Side-chain substitutions in an antibody Fv against a bacterial lipoyl-binding domain

The starting design was an antibody Fv modelled against the strands and adjoining loops of a bacterial lipoyl-binding domain-containing protein. All structures were predicted, and computation rather than experiment decided whether a substitution strengthened binding, weakened it or left it alone.

Target sequence: MTSTPLLMPQLGNEITEAEVTEWLKQPGDTVEKDELVVIITTTKMSMELEAPAAGKLGEILVPEGELAEVGAALTMIESR

Starting design: VH: EVQLLESGGGLVQPGGSLRLSCAASGFNFSSGAMSWVRQAPGKGLEWVSSITGRRDNTYYADSVKGRFTISRDNSKNTLYLQMNSLRAEDTAVYYCARYLYTKSKGGYGIAVWGQGTTVTVSS VL: QAVLTQPASLSASPGASASLTCTLRSGFSVDGFSIYWYQQKPGSPPQYLLRYKSDSKKQQGSGVPSRFSGSKDASANAGILLISGLQSEDEADYYCMIIFIGRRVFGGGTKLTVL

Here is the predicted structure of the unmutated complex.
Amino acid sequence: MTSTPLLMPQLGNEITEAEVTEWLKQPGDTVEKDELVVIITTTKMSMELEAPAAGKLGEILVPEGELAEVGAALTMIESR
Amino acid sequence: EVQLLESGGGLVQPGGSLRLSCAASGFNFSSGAMSWVRQAPGKGLEWVSSITGRRDNTYYADSVKGRFTISRDNSKNTLYLQMNSLRAEDTAVYYCARYLYTKSKGGYGIAVWGQGTTVTVSS
Amino acid sequence: QAVLTQPASLSASPGASASLTCTLRSGFSVDGFSIYWYQQKPGSPPQYLLRYKSDSKKQQGSGVPSRFSGSKDASANAGILLISGLQSEDEADYYCMIIFIGRRVFGGGTKLTVL
Repeated sequence: MTSTPLLMPQLGNEITEAEVTEWLKQPGDTVEKDELVVIITTTKMSMELEAPAAGKLGEILVPEGELAEVGAALTMIESR
Repeated sequence: EVQLLESGGGLVQPGGSLRLSCAASGFNFSSGAMSWVRQAPGKGLEWVSSITGRRDNTYYADSVKGRFTISRDNSKNTLYLQMNSLRAEDTAVYYCARYLYTKSKGGYGIAVWGQGTTVTVSS
Repeated sequence: QAVLTQPASLSASPGASASLTCTLRSGFSVDGFSIYWYQQKPGSPPQYLLRYKSDSKKQQGSGVPSRFSGSKDASANAGILLISGLQSEDEADYYCMIIFIGRRVFGGGTKLTVL
């Protein structure tokens, strides 16, 4: 069993955090690698983040409406 | 199989209220965001409101903020739009939508639109 | 000023290609957004066509023919919907949309005529 974090990505040199606006999957959902799972936003952009691995979506670590710093784990993908 | 069915439209006077409903079937209703999108006669699409799946966070177009309230009842698989203080410019077909497609093959999480329900605000 | 601008109409011949543009307002960079595309025929609700962020981050809607594709023109600050091998059934209104700060922002739509 392997646990892979979905991390808040680097968005630019001056962007240190982003808001999670919308989760597209729930804990326990099966996801494929590169499937869209969450939407984040800054004052300059919005982007959908992709699952880094196939597996089951774990606990939501950063709920909708909350900020996370670049590099923070937003959830875990549980793979076999 | 996947279906969205809007109801609750009708004719109402300015300043009046209506509550729209959207019955959903054929998918996991609680797992993702739902939206209302409207289209005035002869005009383009205008997003009205969205509600998220996890914490029921709500978002509104500036044109409806403070007057409209989006909500849902996961036990009934139903999305609602409470529309208060209606104005003539709110006259439109109102669509319920779930429109995010996230799978590279085979359609999962695909954008689905209902047939729409018509709201007419006229004195 | 509208966030997304689309030409009101476009005409093209059967079998040709149509390139529909969706231009972001100054202050928005097309590179920062996924562009979603919708088709709407008279009397019907809109239908999802595709999402385009980049060549490696794109999705086609279920049942949408491969002759529909997305791209971006960064120098014009625009998303592009390309329809190749035009058929008469492609005559419709086409809308672009972006997601920004929890909002779904639509362009004004382009009426495509196939003559």

Heavy- and light-chain residues carry the prefixes H: and L: and are numbered sequentially along each chain. Residues without a prefix belong to the target.

The heavy chain met the target around Q26 and E64, with H:R55 forming a salt bridge to E66. The light chain lay along the stretch from L36 to E50, where L:S34, L:Y36 and L:R51 converged on E48, while L:R104 paired with E22. Each round made one substitution in the current lead, the best design up to that point.

Round 1 made H:K103M in CDR-H3, where the lysine grazed E32. Computed binding fell sharply, and the starting design remained the current lead. The variant could not be placed reliably on the target. A positive charge may have suited this acidic neighbourhood, although so faint a contact did not explain so large a loss.

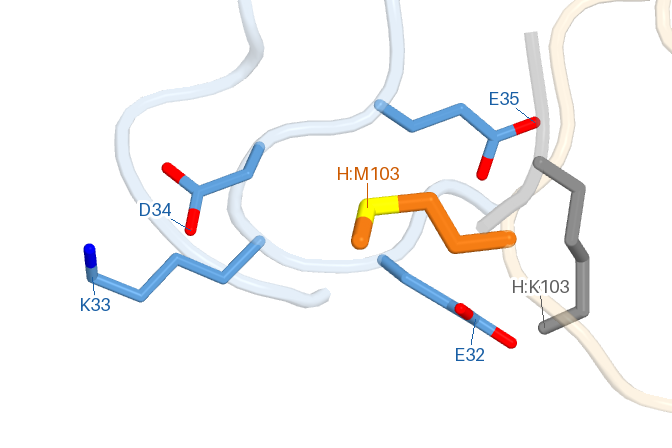
H:K103M beside E32, K33, D34 and E35, with the old side chain in gray, the new one in orange and target residues in blue. In every panel, a dashed line is a polar contact in that particular model; the text goes by what most predictions agree on, which may be fewer bonds.

Round 2 tested H:Y99L, at a CDR-H3 tyrosine with no consistent target contact. Computed binding went up, and the variant became the current lead. The leucine only brushed I39, which hardly accounted for the gain. A smaller hydrophobic side chain may have let the loop settle more comfortably.

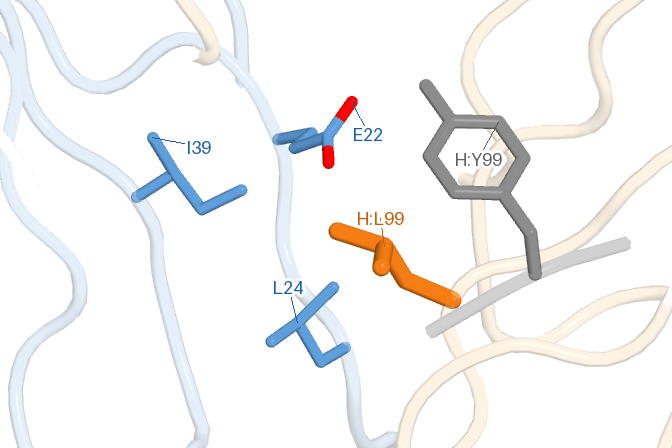
H:Y99L with target residues E22, L24 and I39.

In round 3, H:R54G removed a CDR-H2 arginine that rested against W23, Q26 and E64, hydrogen-bonding to Q26 and, through its backbone, to E64. Computed binding rose greatly, and the substitution was carried forward. The glycine kept the backbone bond to E64. Elsewhere, H:Y101 gained contact with L24 and L:F33 with K44, while L:I101 lost its backbone bond to S46. The useful part of this position was probably its main chain, and the arginine's bulk may have cost more than its contacts repaid.

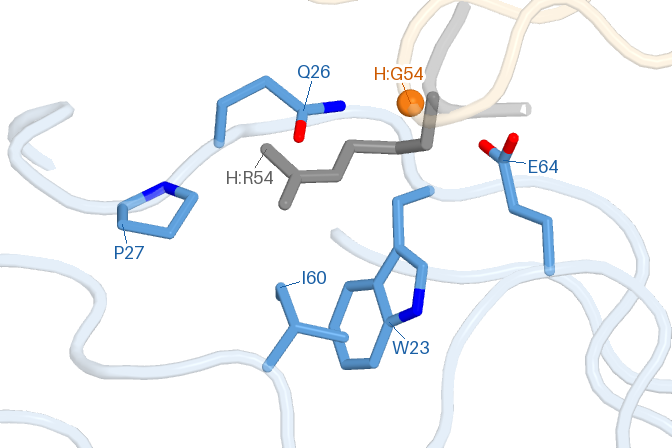
H:R54G with target residues W23, Q26, P27, I60 and E64.

Round 4 introduced H:G53A at the neighbouring glycine, which lightly touched Q26 and E64. The result was a large drop in computed binding, so the glycine stayed. Alanine packed against Q26 and L:R51 gained a salt bridge to E50, but H:G54 and H:R55 lost backbone bonds to E64, and the salt bridge to E66 disappeared. Even a methyl group seemed enough to displace CDR-H2.

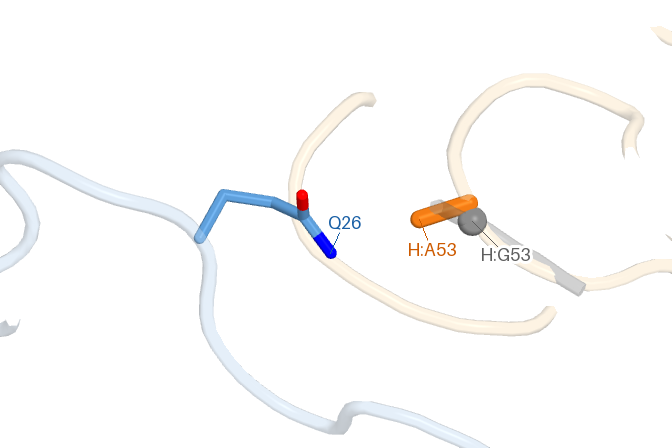
H:G53A beside target residue Q26.

Round 5 replaced the same glycine, near Q26 and E64, through H:G53R. Computed binding again went far down, leaving the current lead unchanged. Arginine also lay against Q26, while H:S31 lost its bonds to Q26 and D29 and H:G54 lost its bond to E64. Since small and large replacements both broke that E64 bond, the loop probably needed the compactness or backbone freedom of glycine.

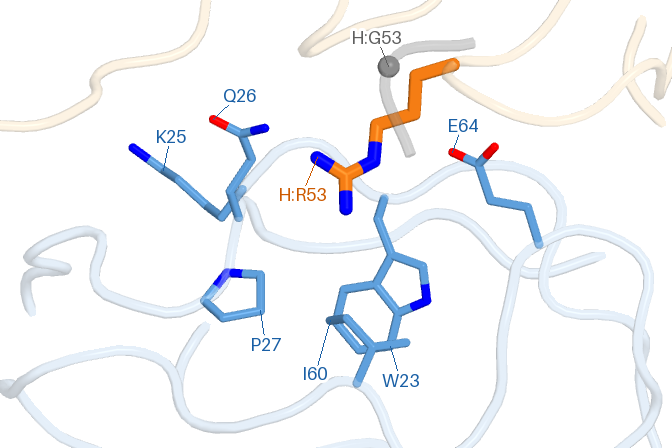
H:G53R with target residues W23, K25, Q26, P27, I60 and E64.

Round 6 moved to the light-chain framework with L:R51Y. The arginine lay against L36 and E48 and formed a salt bridge with the latter. Computed binding dropped steeply, and the variant was set aside. Tyrosine touched the same residues but could not supply the charge. The Fv shifted, gaining heavy-chain backbone bonds to E64 while losing hydrogen bonds to Q26 and D29, which suggested that the salt bridge helped orient the whole binder.

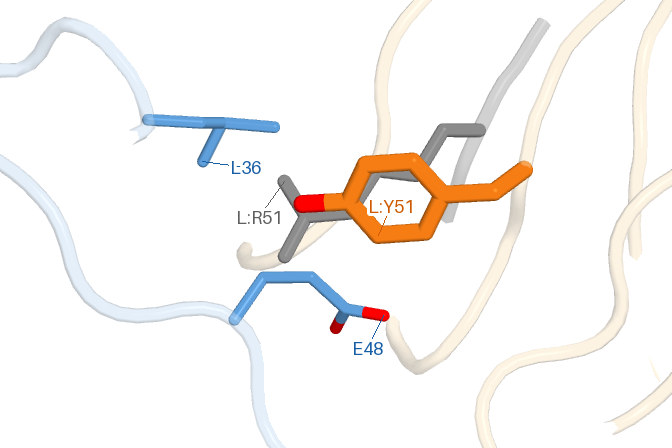
L:R51Y with target residues L36 and E48.

In round 7, L:S34N changed a CDR-L1 serine that hydrogen-bonded to E48. A large fall in computed binding followed, and serine was retained. No dependable pose emerged. Asparagine can also donate hydrogen bonds, but it may have been too long for the cluster around E48.

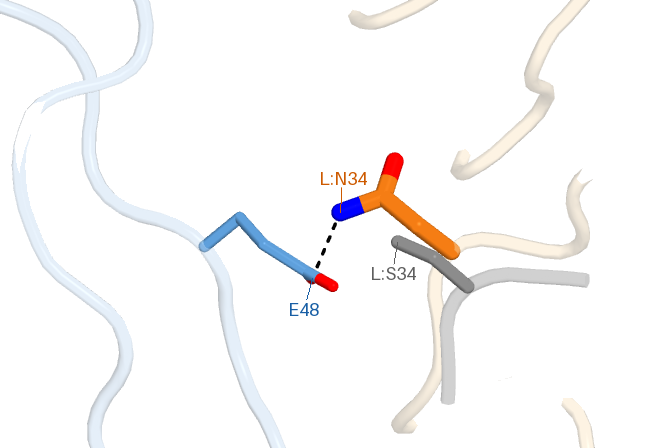
L:S34N beside target residue E48.

Round 8 made H:A33N in CDR-H1, where the alanine just reached E22. Computed binding went down markedly, and the substitution was dropped. The asparagine hydrogen-bonded to E22, and polar contacts appeared elsewhere with T21, E50 and E64. However, backbone bonds from H:S31 to Q26, H:G54 to E64 and L:G32 to S46 were lost. The new interactions apparently did not make up for the disturbed main-chain fit.

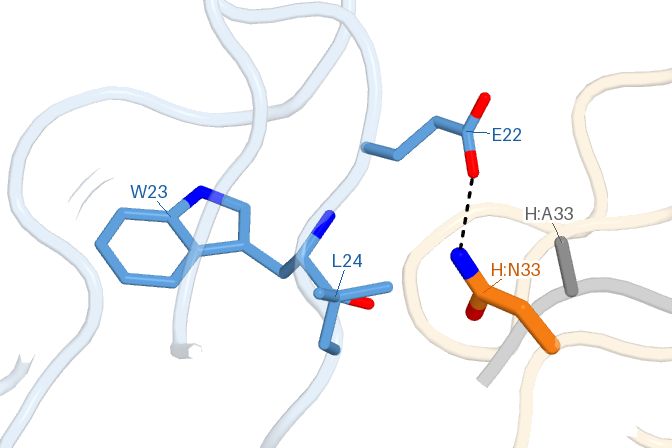
H:A33N with target residues E22, W23 and L24.

Round 9 tested L:G102L, at a CDR-L3 glycine in marginal contact with T21. Computed binding was much lower, so the current lead stood. Without a reliable model of the complex the cause remained uncertain, but leucine may have crowded the loop or restricted its turn.

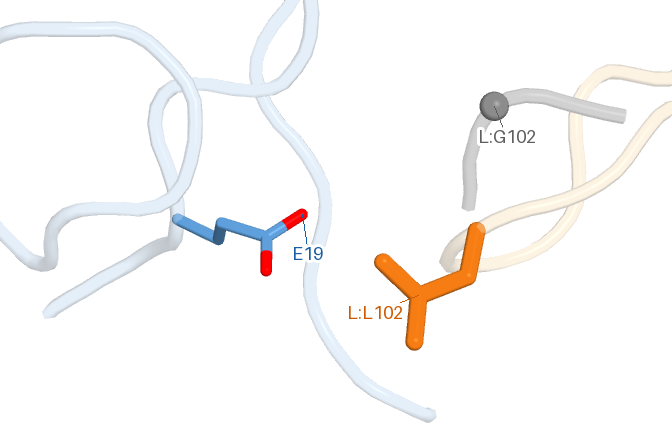
L:G102L beside target residue E19.

In round 10, H:S31E replaced a CDR-H1 serine that hydrogen-bonded to D29 and, through its backbone, to Q26. This sent computed binding far down and was not kept. The glutamate only skimmed Q26 and E64, and the Fv moved, gaining light-chain bonds to T41 and S46 but losing heavy-chain bonds to D29 and E64. Repulsion from those acidic residues was a plausible cause.

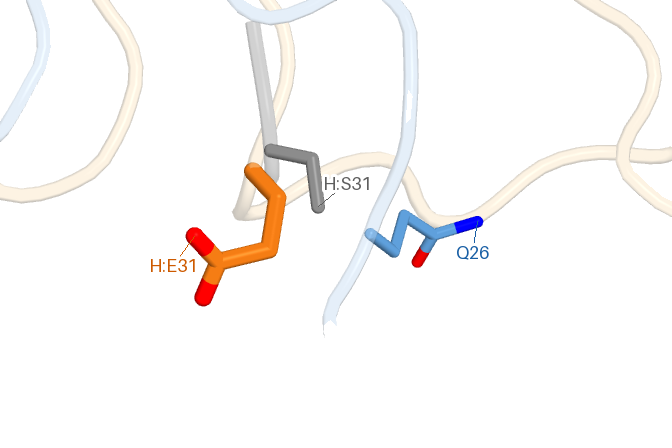
H:S31E beside Q26, with the old binder laid onto the new pose.

Round 11 introduced L:F100V in CDR-L3, where the phenylalanine rested on T43. Computed binding declined steeply, and phenylalanine stayed. Valine made only glancing contact with T41, T42 and T43. Backbone bonds to E64 and S46 appeared elsewhere, but CDR-H1 lost its hydrogen bonds to Q26 and D29. The short, branched side chain probably could not cover the surface that the ring had reached.

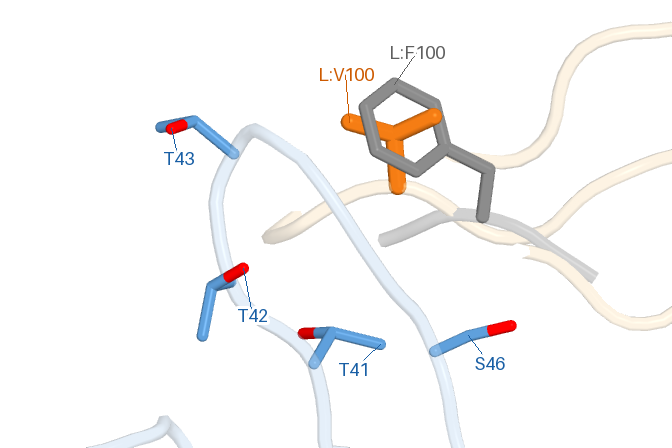
L:F100V with target residues T41, T42, T43 and S46.

Round 12 made L:I101G at the adjacent isoleucine, which grazed T41 and T42. Computed binding rose, making this variant the current lead. The glycine backbone hydrogen-bonded to T41 and S46, and L:F100 extended its packing to T41 and M45. In exchange, L:I99 lost its backbone bond to S46, and L:R51 lost packing against E48 while keeping the salt bridge. Removing a little-used side chain likely allowed the loop to approach more closely.

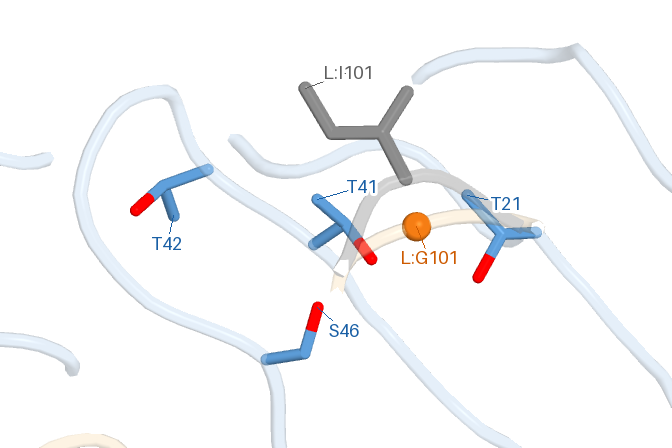
L:I101G with target residues T21, T41, T42 and S46.

In round 13, H:G32F changed a CDR-H1 glycine that brushed W23 and L24. Computed binding fell a long way, and the variant was discarded. Its position on the target could not be predicted with confidence. Although those neighbours were hydrophobic, there may have been no room for a ring.

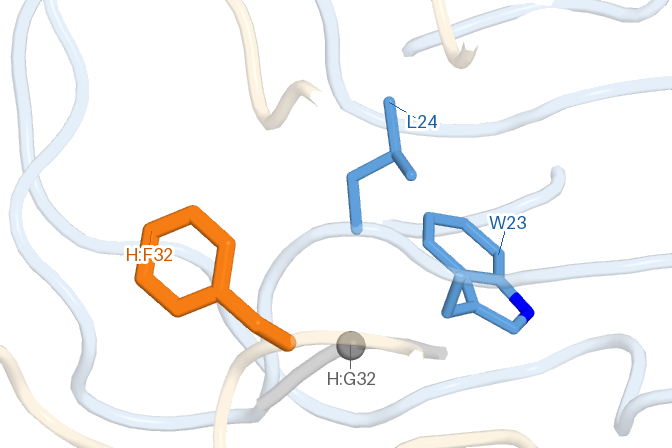
H:G32F beside W23 and L24, with the variant laid onto the earlier design's pose.

Round 14 tested L:F28E, at a CDR-L1 phenylalanine that made no lasting target contact. Computed binding was essentially unchanged, and the current lead was kept. The glutamate just reached K44, against which L:F100 now also packed. Tolerance of such different chemistry suggested a peripheral position.

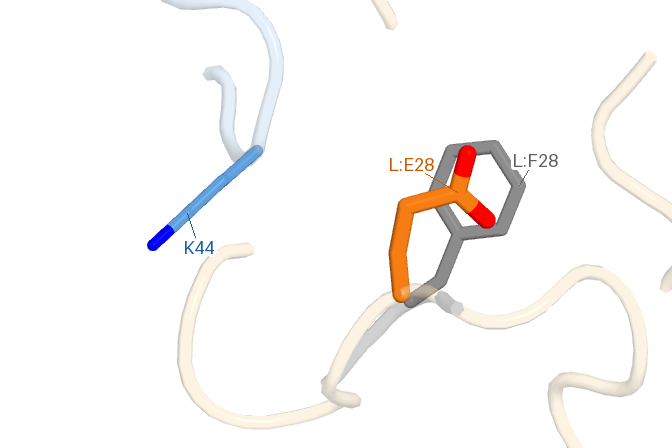
L:F28E beside target residue K44.

Round 15 applied L:R51K to the framework arginine that lay on L36 and paired with E48. Computed binding went down sharply, so arginine remained. Lysine scarcely touched either residue and formed no salt bridge. L:K57 also lost its packing against E50, although L:I99 regained its bond to S46. Taken with the tyrosine result, this implied that neither packing nor charge alone sufficed, and that the site favored arginine's reach and flat guanidinium group.

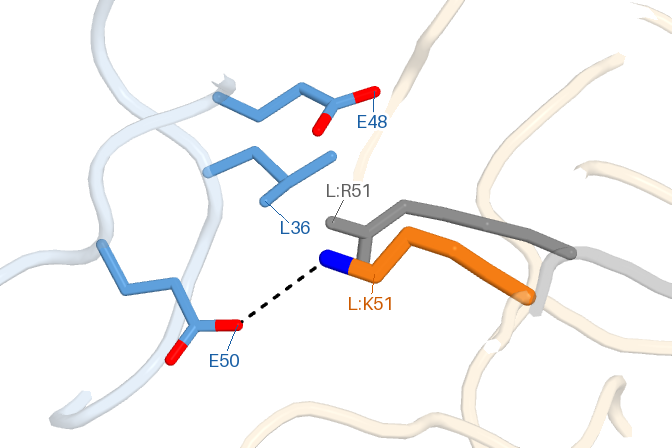
L:R51K with target residues L36, E48 and E50.

Round 16 made H:T52Y in CDR-H2, where the threonine both packed against E64 and hydrogen-bonded to it. Computed binding dropped heavily, and threonine was retained. The variant had no trustworthy pose, but tyrosine presumably put its hydroxyl too far out and added bulk to a closely fitted loop.

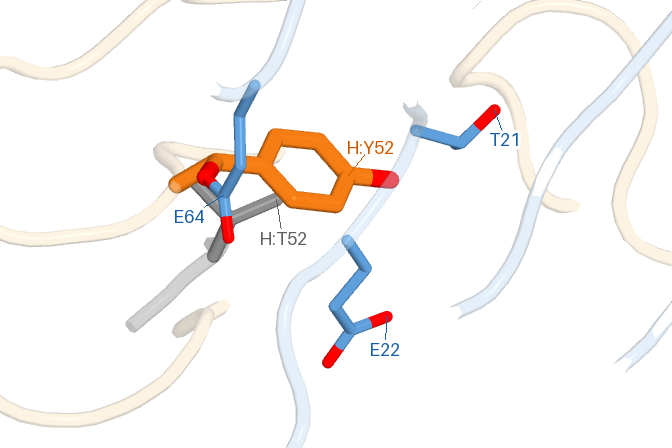
H:T52Y with target residues T21, E22 and E64.

The best design overall was the lead from round 12, carrying H:Y99L, H:R54G and L:I101G. Its computed binding was far above that of the start, and its interface was predicted with confidence.

Final design: VH: EVQLLESGGGLVQPGGSLRLSCAASGFNFSSGAMSWVRQAPGKGLEWVSSITGGRDNTYYADSVKGRFTISRDNSKNTLYLQMNSLRAEDTAVYYCARLLYTKSKGGYGIAVWGQGTTVTVSS VL: QAVLTQPASLSASPGASASLTCTLRSGFSVDGFSIYWYQQKPGSPPQYLLRYKSDSKKQQGSGVPSRFSGSKDASANAGILLISGLQSEDEADYYCMIIFGGRRVFGGGTKLTVL

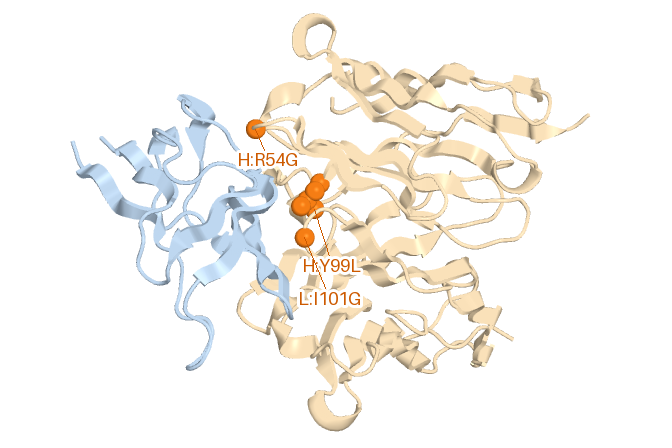
The whole final complex, with the target in pale blue, the binder in pale orange and side chains that differ from the start as orange spheres.

The predictions favored a binder that met this acidic surface with well-placed arginines and hydrogen-bond donors. L:R51, L:S34 and L:Y36 held E48, while H:R55 paired with E66, L:R104 with E22 and the lysine L:K57 with E50. Short polar side chains served at H:N28 and H:S31 against D29, and at H:T52 against E64. Aromatic rings at L:F33 and L:F100 covered the region from T41 to S46, with further hydrophobic packing from L:I99 on I39 and H:Y101 on L36.

They also favored close backbone approach, with glycine at H:54 and L:101 presenting the main chain to E64, T41 and S46, and they preferred leucine to tyrosine at H:99. The changes to avoid were added bulk at H:G32, H:A33, H:T52, H:G53, L:S34 or L:G102, an acidic residue at H:S31, and loss of the L:F100 ring, the H:K103 lysine or the L:R51 arginine. A new side-chain contact was a poor trade when it came at the cost of the backbone bonds to Q26 and E64.